# A helical minibinder against an ArsR-family regulator

The surface covered by this binder is almost entirely helical: a patch near the target's N terminus and a long C-terminal stretch, both bearing nonpolar side chains among polar and charged ones. The target is an ArsR-family transcriptional regulator from Bacillales, and the binder is a two-helix protein of 94 residues. All structures and binding outcomes here are predictions, with no affinity measurements behind them.

Target sequence: MSERLARTLFALSDTNRLNIVELLKTGPLPVGEIAAQLGLNQPQTSKHLKVLLEADLVRIEPAANRRIYHLRTEPFQGLTAWSQSFEQQMVSRMTRLEGYLEQIQDTVNLKE

Starting binder: NNSKDRNEMFKATIAGLIVLQPLLPKLLNELEDLVKELFDLVKKMKKADGKDKKEIRKEAKAIIADAYKVRRKIKAALKAYQELNKPLKDFINN

A model of the two together, with the target as the first chain:
Amino acid sequence: MSERLARTLFALSDTNRLNIVELLKTGPLPVGEIAAQLGLNQPQTSKHLKVLLEADLVRIEPAANRRIYHLRTEPFQGLTAWSQSFEQQMVSRMTRLEGYLEQIQDTVNLKE
Amino acid sequence: NNSKDRNEMFKATIAGLIVLQPLLPKLLNELEDLVKELFDLVKKMKKADGKDKKEIRKEAKAIIADAYKVRRKIKAALKAYQELNKPLKDFINN
Repeated sequence: MSERLARTLFALSDTNRLNIVELLKTGPLPVGEIAAQLGLNQPQTSKHLKVLLEADLVRIEPAANRRIYHLRTEPFQGLTAWSQSFEQQMVSRMTRLEGYLEQIQDTVNLKE
Repeated sequence: NNSKDRNEMFKATIAGLIVLQPLLPKLLNELEDLVKELFDLVKKMKKADGKDKKEIRKEAKAIIADAYKVRRKIKAALKAYQELNKPLKDFINN
């Protein structure tokens, strides 16, 4: 989980890769069209797409001699669900510890 | 403008998650350790009498104060973390 999460967070921590993600929200595209629309050269675009692919944020559909990149929404849903679950776990821990602390304080302060 | 602003907000959200994800368990572990120490002191306080009980109570009060300082840090970190979850969800849906 933490290695997969770290890979996802790293992939999403770059402005060009976020622009690619935004573009692919409207539909799948080959590398040349992604590069053209974002004003990037093809080698750098391919490098960004490789990072996104390794983080499982895109998938490739072969079409003749072309590779069509599709956005995958499942890892984003997974990141969101994980982040919400993490928050809930931290809140639950804090609430339990706060309850103990209040109980202890009452016990310690009984005699004023 | 909107796309650039949204991407910069999301990038800042990702950076915030990277920082807060290890910080929150660390602070909660610190609070938990203090609470465990306080349970032990309360047990000793209940068995003690006179001067010894007074000294244990004084030590427990000091550790309680430290625990509330850590709790304030946790509440601030949790508030910051909760504010990151909305942009994270919104990036996908927009």

Mutations are always in the binder. Each variant is made from, and compared with, the working design, meaning the best design up to that point.

## Along the target's C-terminal stretch

The variant combining asparagine 29 to valine with lysine 89 to serine is thought to leave the binder about as able to bind the target. Asn29 hydrogen-bonds to target Arg93, and binder Lys89 rests against target Thr80, whereas their replacements only graze these partners. Neither contact appears essential, and the starting sequence remains the working design.

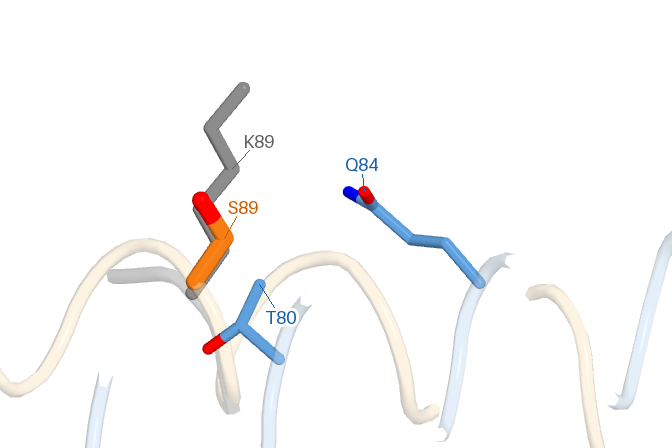
Lysine 89 to serine beside target Thr80 and Gln84, with the old side chain gray, the new one orange and target residues blue. Throughout, dashed lines are the polar contacts of just the one model drawn; the discussion ignores those that don't recur across predictions.

With lysine 46 to methionine, interaction with the target is predicted to be essentially unaffected. The lysine only brushes target Thr107, while methionine lies against target Lys111. A contact so near the end of the target chain may be too peripheral to matter, and the mutation is not kept.

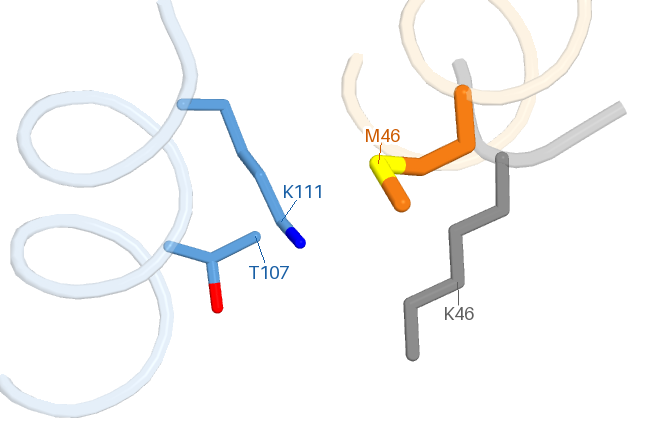
Lysine 46 to methionine, with target Thr107 and Lys111.

Modelling valine 35 to isoleucine suggests unchanged binding. Both branched, nonpolar side chains sit against target Leu97 and Tyr100, so the extra carbon seems to fit without finding a new partner. Valine stays.

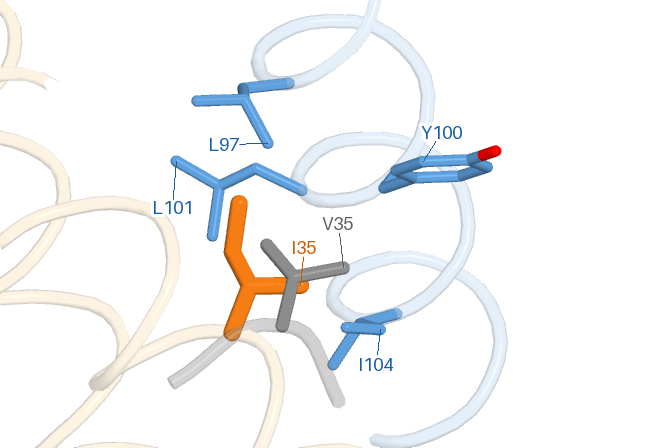
Valine 35 to isoleucine among target Leu97, Tyr100, Leu101 and Ile104.

The glutamate 55 to lysine variant is expected to bind about as well as the working design. Neither side chain makes a lasting contact with the target from this site on the second helix, which probably explains why reversing the charge matters little. It is not carried forward.

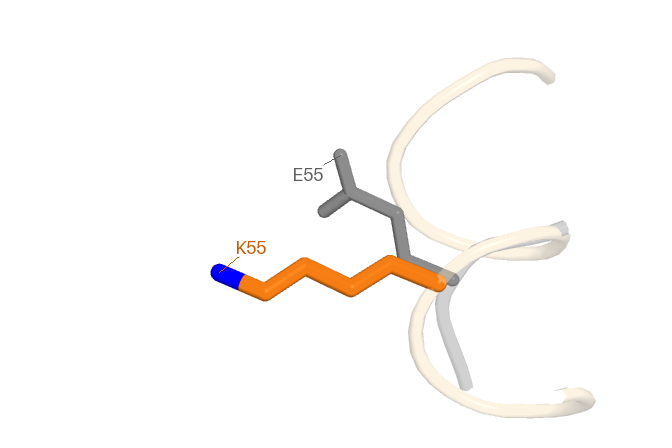
Glutamate 55 to lysine, with no target residue close enough to draw.

Under phenylalanine 39 to arginine plus tyrosine 68 to tryptophan, the computed interaction is much the same. Arginine retains the phenylalanine's contact with target Tyr100 but not with Ile104. Tryptophan preserves packing against target Leu101 and a hydrogen bond to Gln105, while its other packing moves from Gln105 to Glu102. Binder Ile64 and Lys75 lose contact with target Ile104 and Met94, respectively. Neither mutation is adopted.

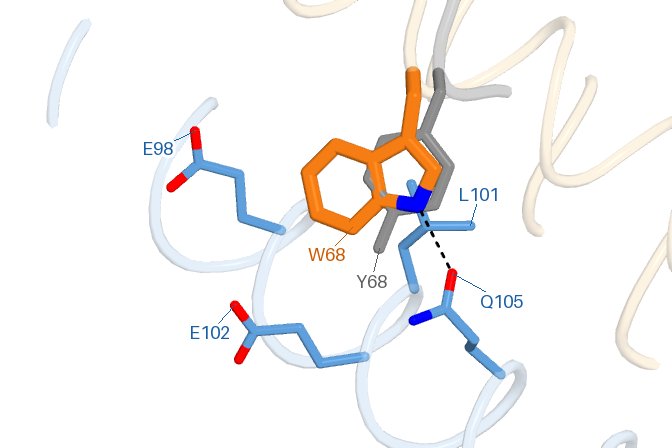
Tyrosine 68 to tryptophan, with target Glu98, Leu101, Glu102 and Gln105.

## The N-terminal patch and the polar periphery

Modelling phenylalanine 10 to valine indicates little change in binding. The ring spans target Leu12 and Leu18, whereas the smaller valine reaches only Leu18. Binder Glu8 gains packing and a hydrogen bond with target Thr15, which may compensate, while binder Lys89 leaves target Thr80. Phenylalanine is retained.

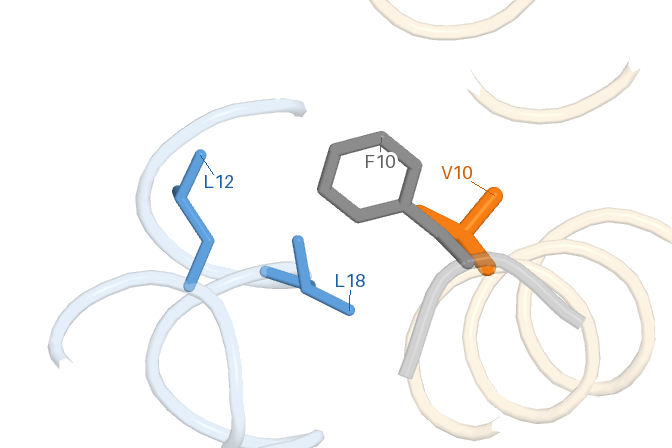
Phenylalanine 10 to valine beside target Leu12 and Leu18.

The glutamate 83 to lysine variant is thought to leave the binder better able to bind the target. Neither residue touches the target steadily, so direct contacts do not explain the gain. Elsewhere, binder Leu17, Leu88 and Ile92 newly meet target Leu9, Thr80 and Thr73, respectively, and binder Asn85 loses its hydrogen bond to target Ser83. Longer-range electrostatics or a small shift in seating could be responsible. This variant becomes the working design.

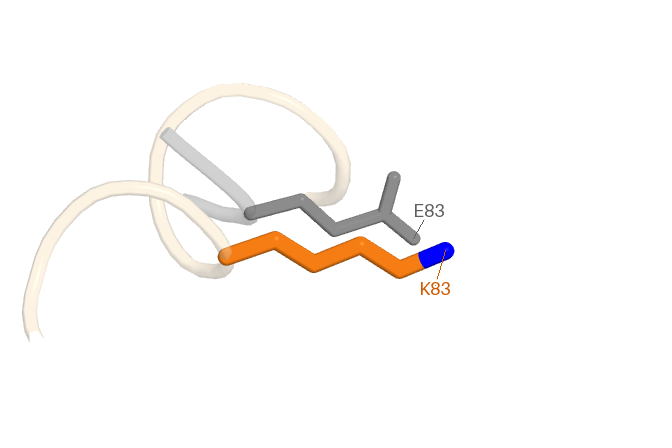
Glutamate 83 to lysine, with no target residue near enough to show.

With lysine 75 to arginine, interaction with the target is expected to be unaffected. Both side chains lie against target Met94, and arginine also forms a salt bridge with target Glu98. Lysine makes that bridge in the starting model, so the two may be interchangeable here. Lysine stays.

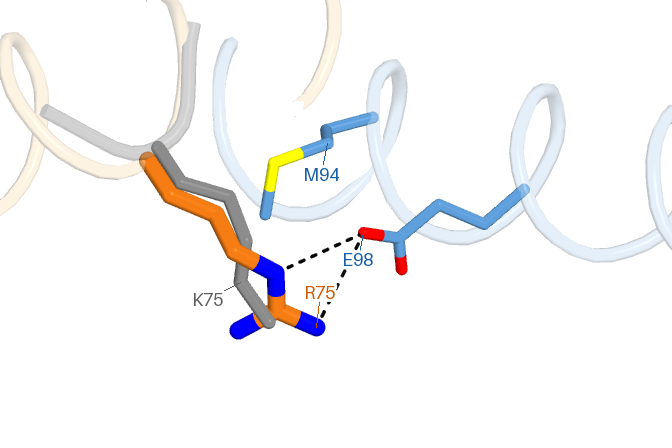
Lysine 75 to arginine, with target Met94 and Glu98.

Calculations on lysine 46 to glutamate suggest unchanged binding. Either residue only skims target Thr107. Together with the methionine result, this implies that the position has little preference for charge, and the working design stands.

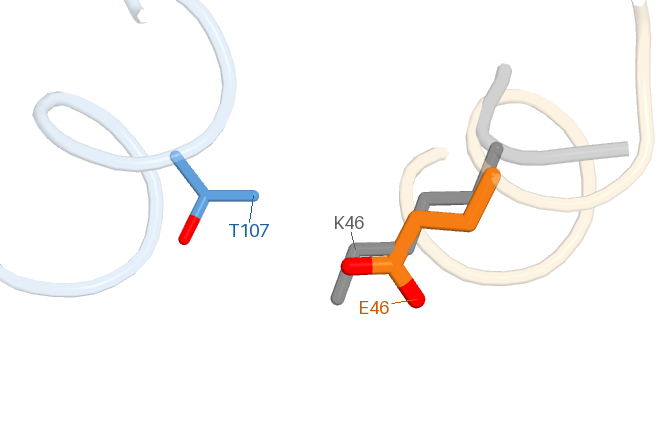
Lysine 46 to glutamate near target Thr107.

The asparagine 29 to aspartate variant is predicted to be about as able to bind the target. A salt bridge to target Arg93 replaces the hydrogen bond, and binder Leu88 loses contact with target Thr80. An ion pair often gains little once the cost of shedding water is paid, which may apply here. The mutation is set aside.

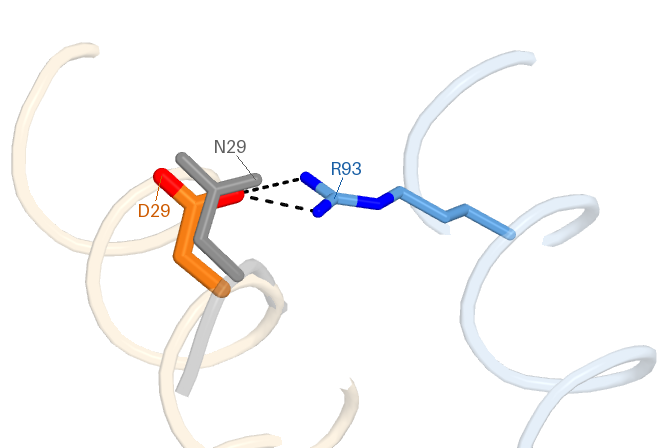
Asparagine 29 to aspartate beside target Arg93.

## Nonpolar contacts and their neighbours on both binder helices

Under arginine 6 to tyrosine together with leucine 88 to proline, interaction with the target is predicted to be strongly disfavoured. Tyrosine gives up the salt bridge to target Glu22, although it also removes a positive charge near target Lys25. Proline loses the leucine's hold on target Leu79 and Thr80 and, lacking a backbone NH, may distort the helix. Binder Phe91 also parts from target Val21. Either mutation could dominate the loss, and both are discarded.

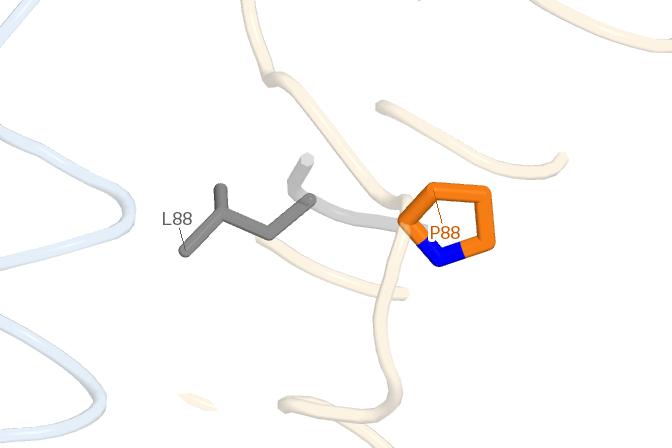
Leucine 88 to proline, with the old binder overlaid on the new pose and no target residue close enough to draw.

Modelling tyrosine 68 to tryptophan with asparagine 85 to proline suggests poorer binding. Tryptophan again meets target Leu101 and Glu102 and hydrogen-bonds to Gln105. Proline exchanges a hydrogen bond to target Glu87 for packing against target Gln84. Because the tryptophan is tolerated in the earlier pairing, a proline within the helix is the likelier cause, though it is not tested alone. Neither is kept.

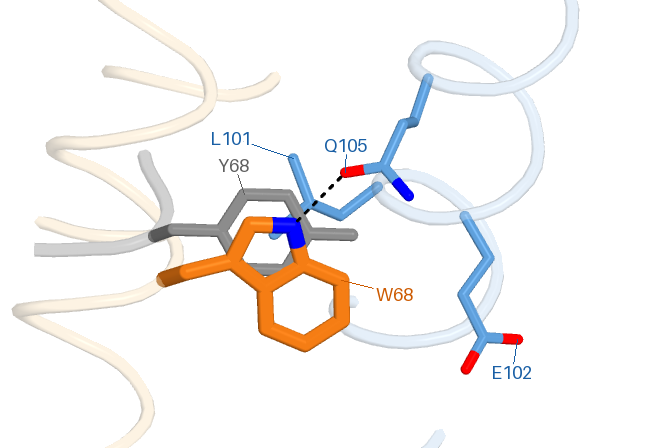
Tyrosine 68 to tryptophan, with target Leu101, Glu102 and Gln105.

The isoleucine 14 to methionine variant is thought to leave the binder far less able to bind the target. Isoleucine nestles among target Leu9, Leu12 and Ser13, but methionine retains only Leu9. Binder Lys11, Leu88 and Phe91 also lose packing contacts. Since both residues are nonpolar, shape is the probable explanation: a compact, branched side chain seems to fill this site better than a long, flexible one. Isoleucine remains.

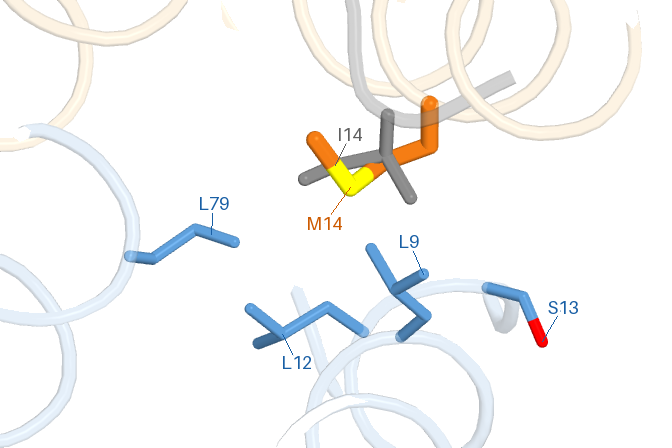
Isoleucine 14 to methionine among target Leu9, Leu12, Ser13 and Leu79.

With phenylalanine 91 to tyrosine, interaction with the target is expected to be favoured. Both rings lie against target Val21, Lys25 and Phe76, and both residues make a backbone hydrogen bond to that lysine. These unchanged contacts do not explain the gain, but binder Asn7 now touches target Leu18 and hydrogen-bonds to its backbone. The hydroxyl may suit the polar border of this site while the ring preserves the packing. Tyr91 joins Lys83 in the working design.

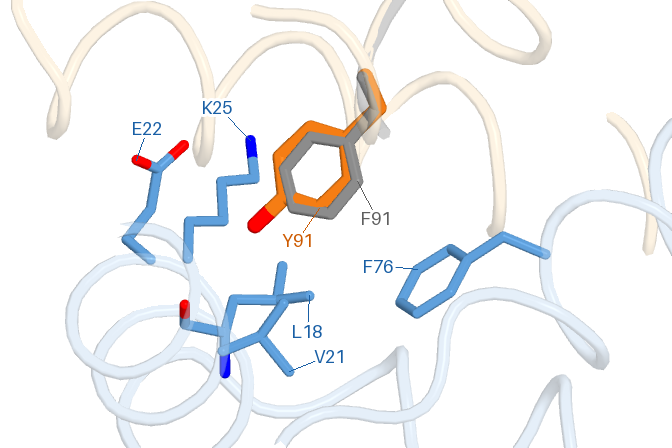
Phenylalanine 91 to tyrosine, with target Leu18, Val21, Glu22, Lys25 and Phe76.

Calculations on leucine 28 to phenylalanine point to similar binding. The ring keeps contact with target Met90, Arg93 and Met94 and extends to Leu97. Binder Val35 and Arg71 gain contacts while binder Pro25, Ile64 and Leu78 lose some, so the added bulk seems merely to redistribute the packing. Leucine is retained.

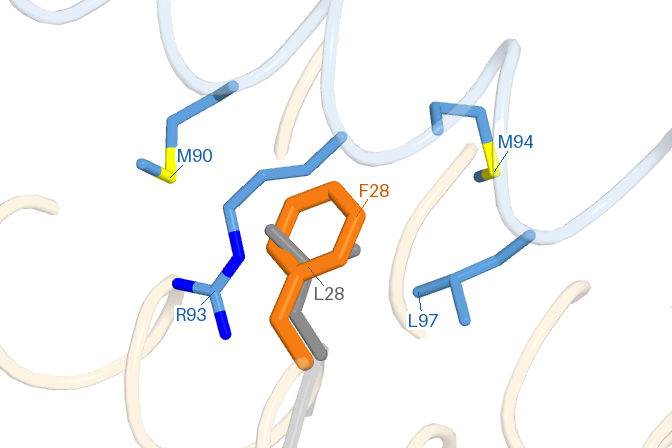
Leucine 28 to phenylalanine against target Met90, Arg93, Met94 and Leu97.

Valine 35 to isoleucine, now in the design carrying Lys83 and Tyr91, is predicted to leave the binder about as able to bind. Its partners are still target Leu97 and Tyr100, while binder Leu78 slips away from target Met94. The site appears to accept either residue in both backgrounds, and valine stays.

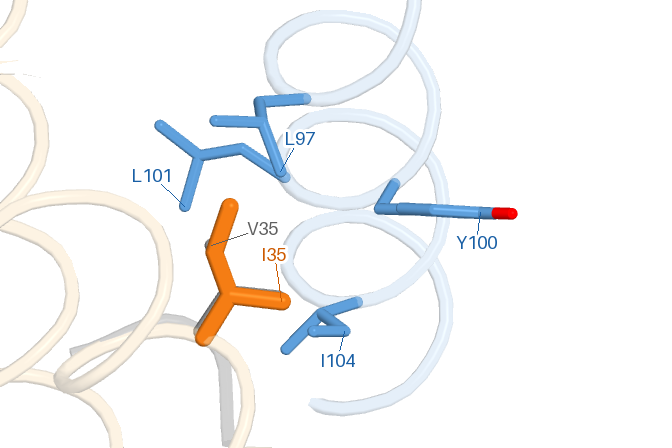
Valine 35 to isoleucine, with target Leu97, Tyr100, Leu101 and Ile104.

## Around target Leu18, Glu22 and Phe76

Under asparagine 7 to glutamine plus proline 25 to lysine, the modelled interaction is strongly disfavoured. Glutamine still touches target Leu18 and Glu22 and hydrogen-bonds to Asn19, but loses the bond to the Leu18 backbone. Lysine keeps the proline's contact with target Phe86 but not with Met90. Binder Phe10, Ile14 and Ile18 separate from target Phe76, Leu12 and Leu9, respectively, suggesting a poorly seated first helix. The two effects cannot be separated, and the pair is dropped.

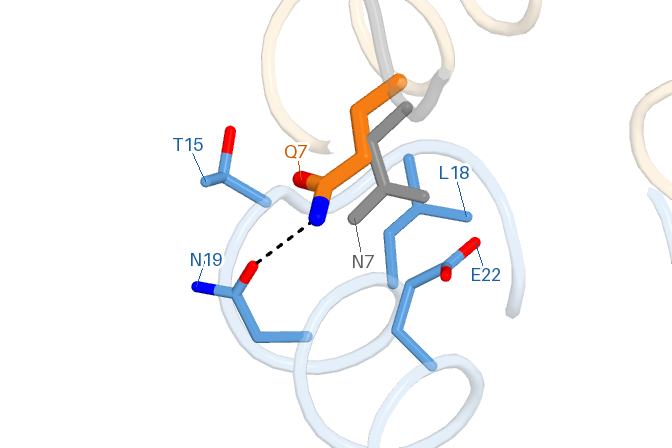
Asparagine 7 to glutamine, with target Thr15, Leu18, Asn19 and Glu22.

Modelling lysine 46 to serine with tyrosine 91 to glutamine suggests much poorer binding. Neither new residue holds a steady contact. Serine forfeits only a glancing approach to target Thr107, whereas glutamine loses the packing against target Val21, Lys25 and Phe76 and the backbone hydrogen bond. Binder Asn7 also releases target Leu18, although binder Asn85 gains contacts with target Ser83. Given the tolerance seen at position 46, removal of the ring is the more plausible cause. Neither mutation is adopted.

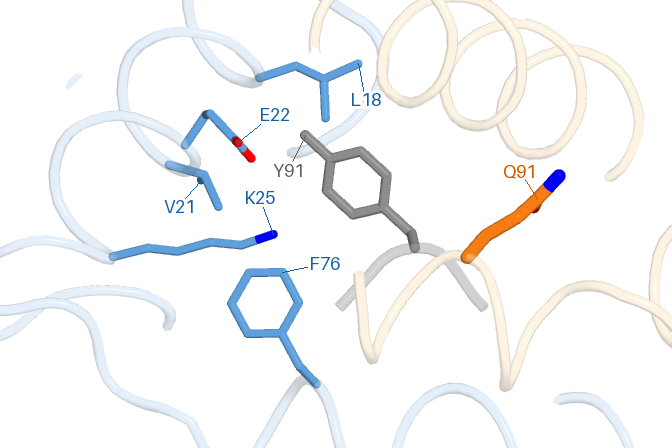
Tyrosine 91 to glutamine, with target Leu18, Val21, Glu22, Lys25 and Phe76.

The variant combining asparagine 7 to valine with isoleucine 92 to methionine is thought to leave the binder better able to bind the target. Valine stays against target Leu18 and Glu22 without the asparagine's hydrogen bonds. Methionine keeps target Phe76 and trades Thr73 for Lys25 and Leu71. Binder Arg6 adds packing against target Glu22, while binder Tyr81 loses its packing against target Ser83. Improved nonpolar fit may outweigh the lost bonds, though neither mutation can be credited alone. Both are carried forward.

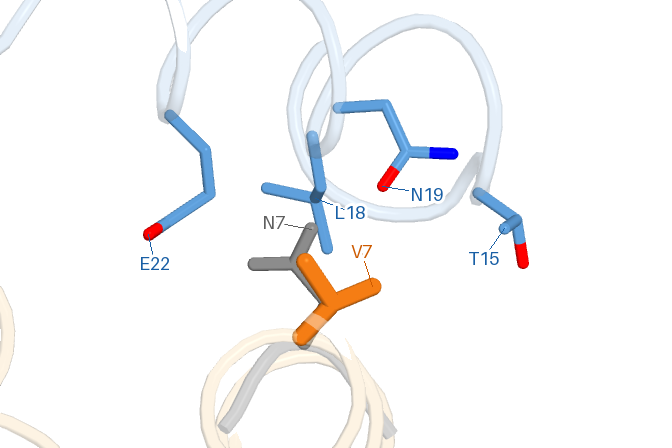
Asparagine 7 to valine, with target Thr15, Leu18, Asn19 and Glu22.

## The interface as a whole

This last variant is the best overall and is predicted to bind far better than the starting design. It carries asparagine 7 to valine, glutamate 83 to lysine, phenylalanine 91 to tyrosine and isoleucine 92 to methionine.

Final binder: NNSKDRVEMFKATIAGLIVLQPLLPKLLNELEDLVKELFDLVKKMKKADGKDKKEIRKEAKAIIADAYKVRRKIKAALKAYQKLNKPLKDYMNN

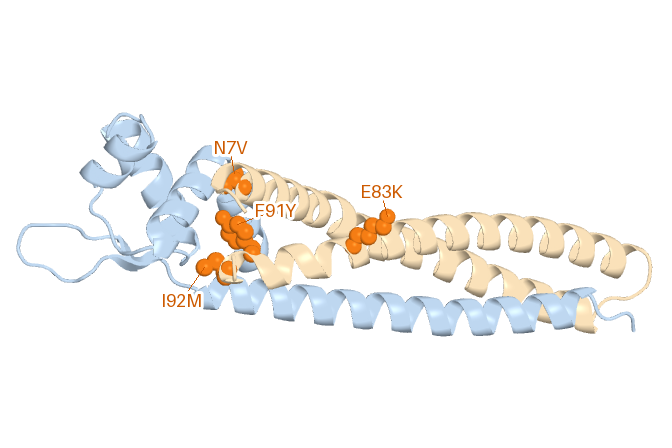
The whole final complex, with the target pale blue, the binder pale orange and side chains that differ from the start as orange spheres.

The predictions favour a close fit where the target's N-terminal patch meets its Phe76. They prefer branched isoleucine at binder position 14, against target Leu9, Leu12 and Ser13, and an aromatic ring at binder position 91. Tyrosine does best there, and in the final model it also hydrogen-bonds to target Glu22. Binder Val7 and Met92 are favoured as a pair, and binder Lys83 helps despite making no steady contact.

Along the C-terminal stretch, the favoured design lays nonpolar residues, including Leu24, Pro25, Leu28, Val35, Ile64 and Leu78, over target Phe86, Met90, Met94, Leu97, Leu101 and Ile104, while binder Leu88 covers target Leu79. Binder Arg6, Glu32 and Arg71 form salt bridges with target Glu22, Arg93 and Glu98, respectively. Extra bulk at binder positions 28 and 35, or added ion pairs at 29 and 75, bring no clear predicted benefit.

The predictions argue against methionine at binder position 14. With less certainty, because these mutations are tested only in pairs, they also argue against removing the ring at 91, placing proline at 85 or 88, giving up Arg6, and combining glutamine at 7 with lysine at 25.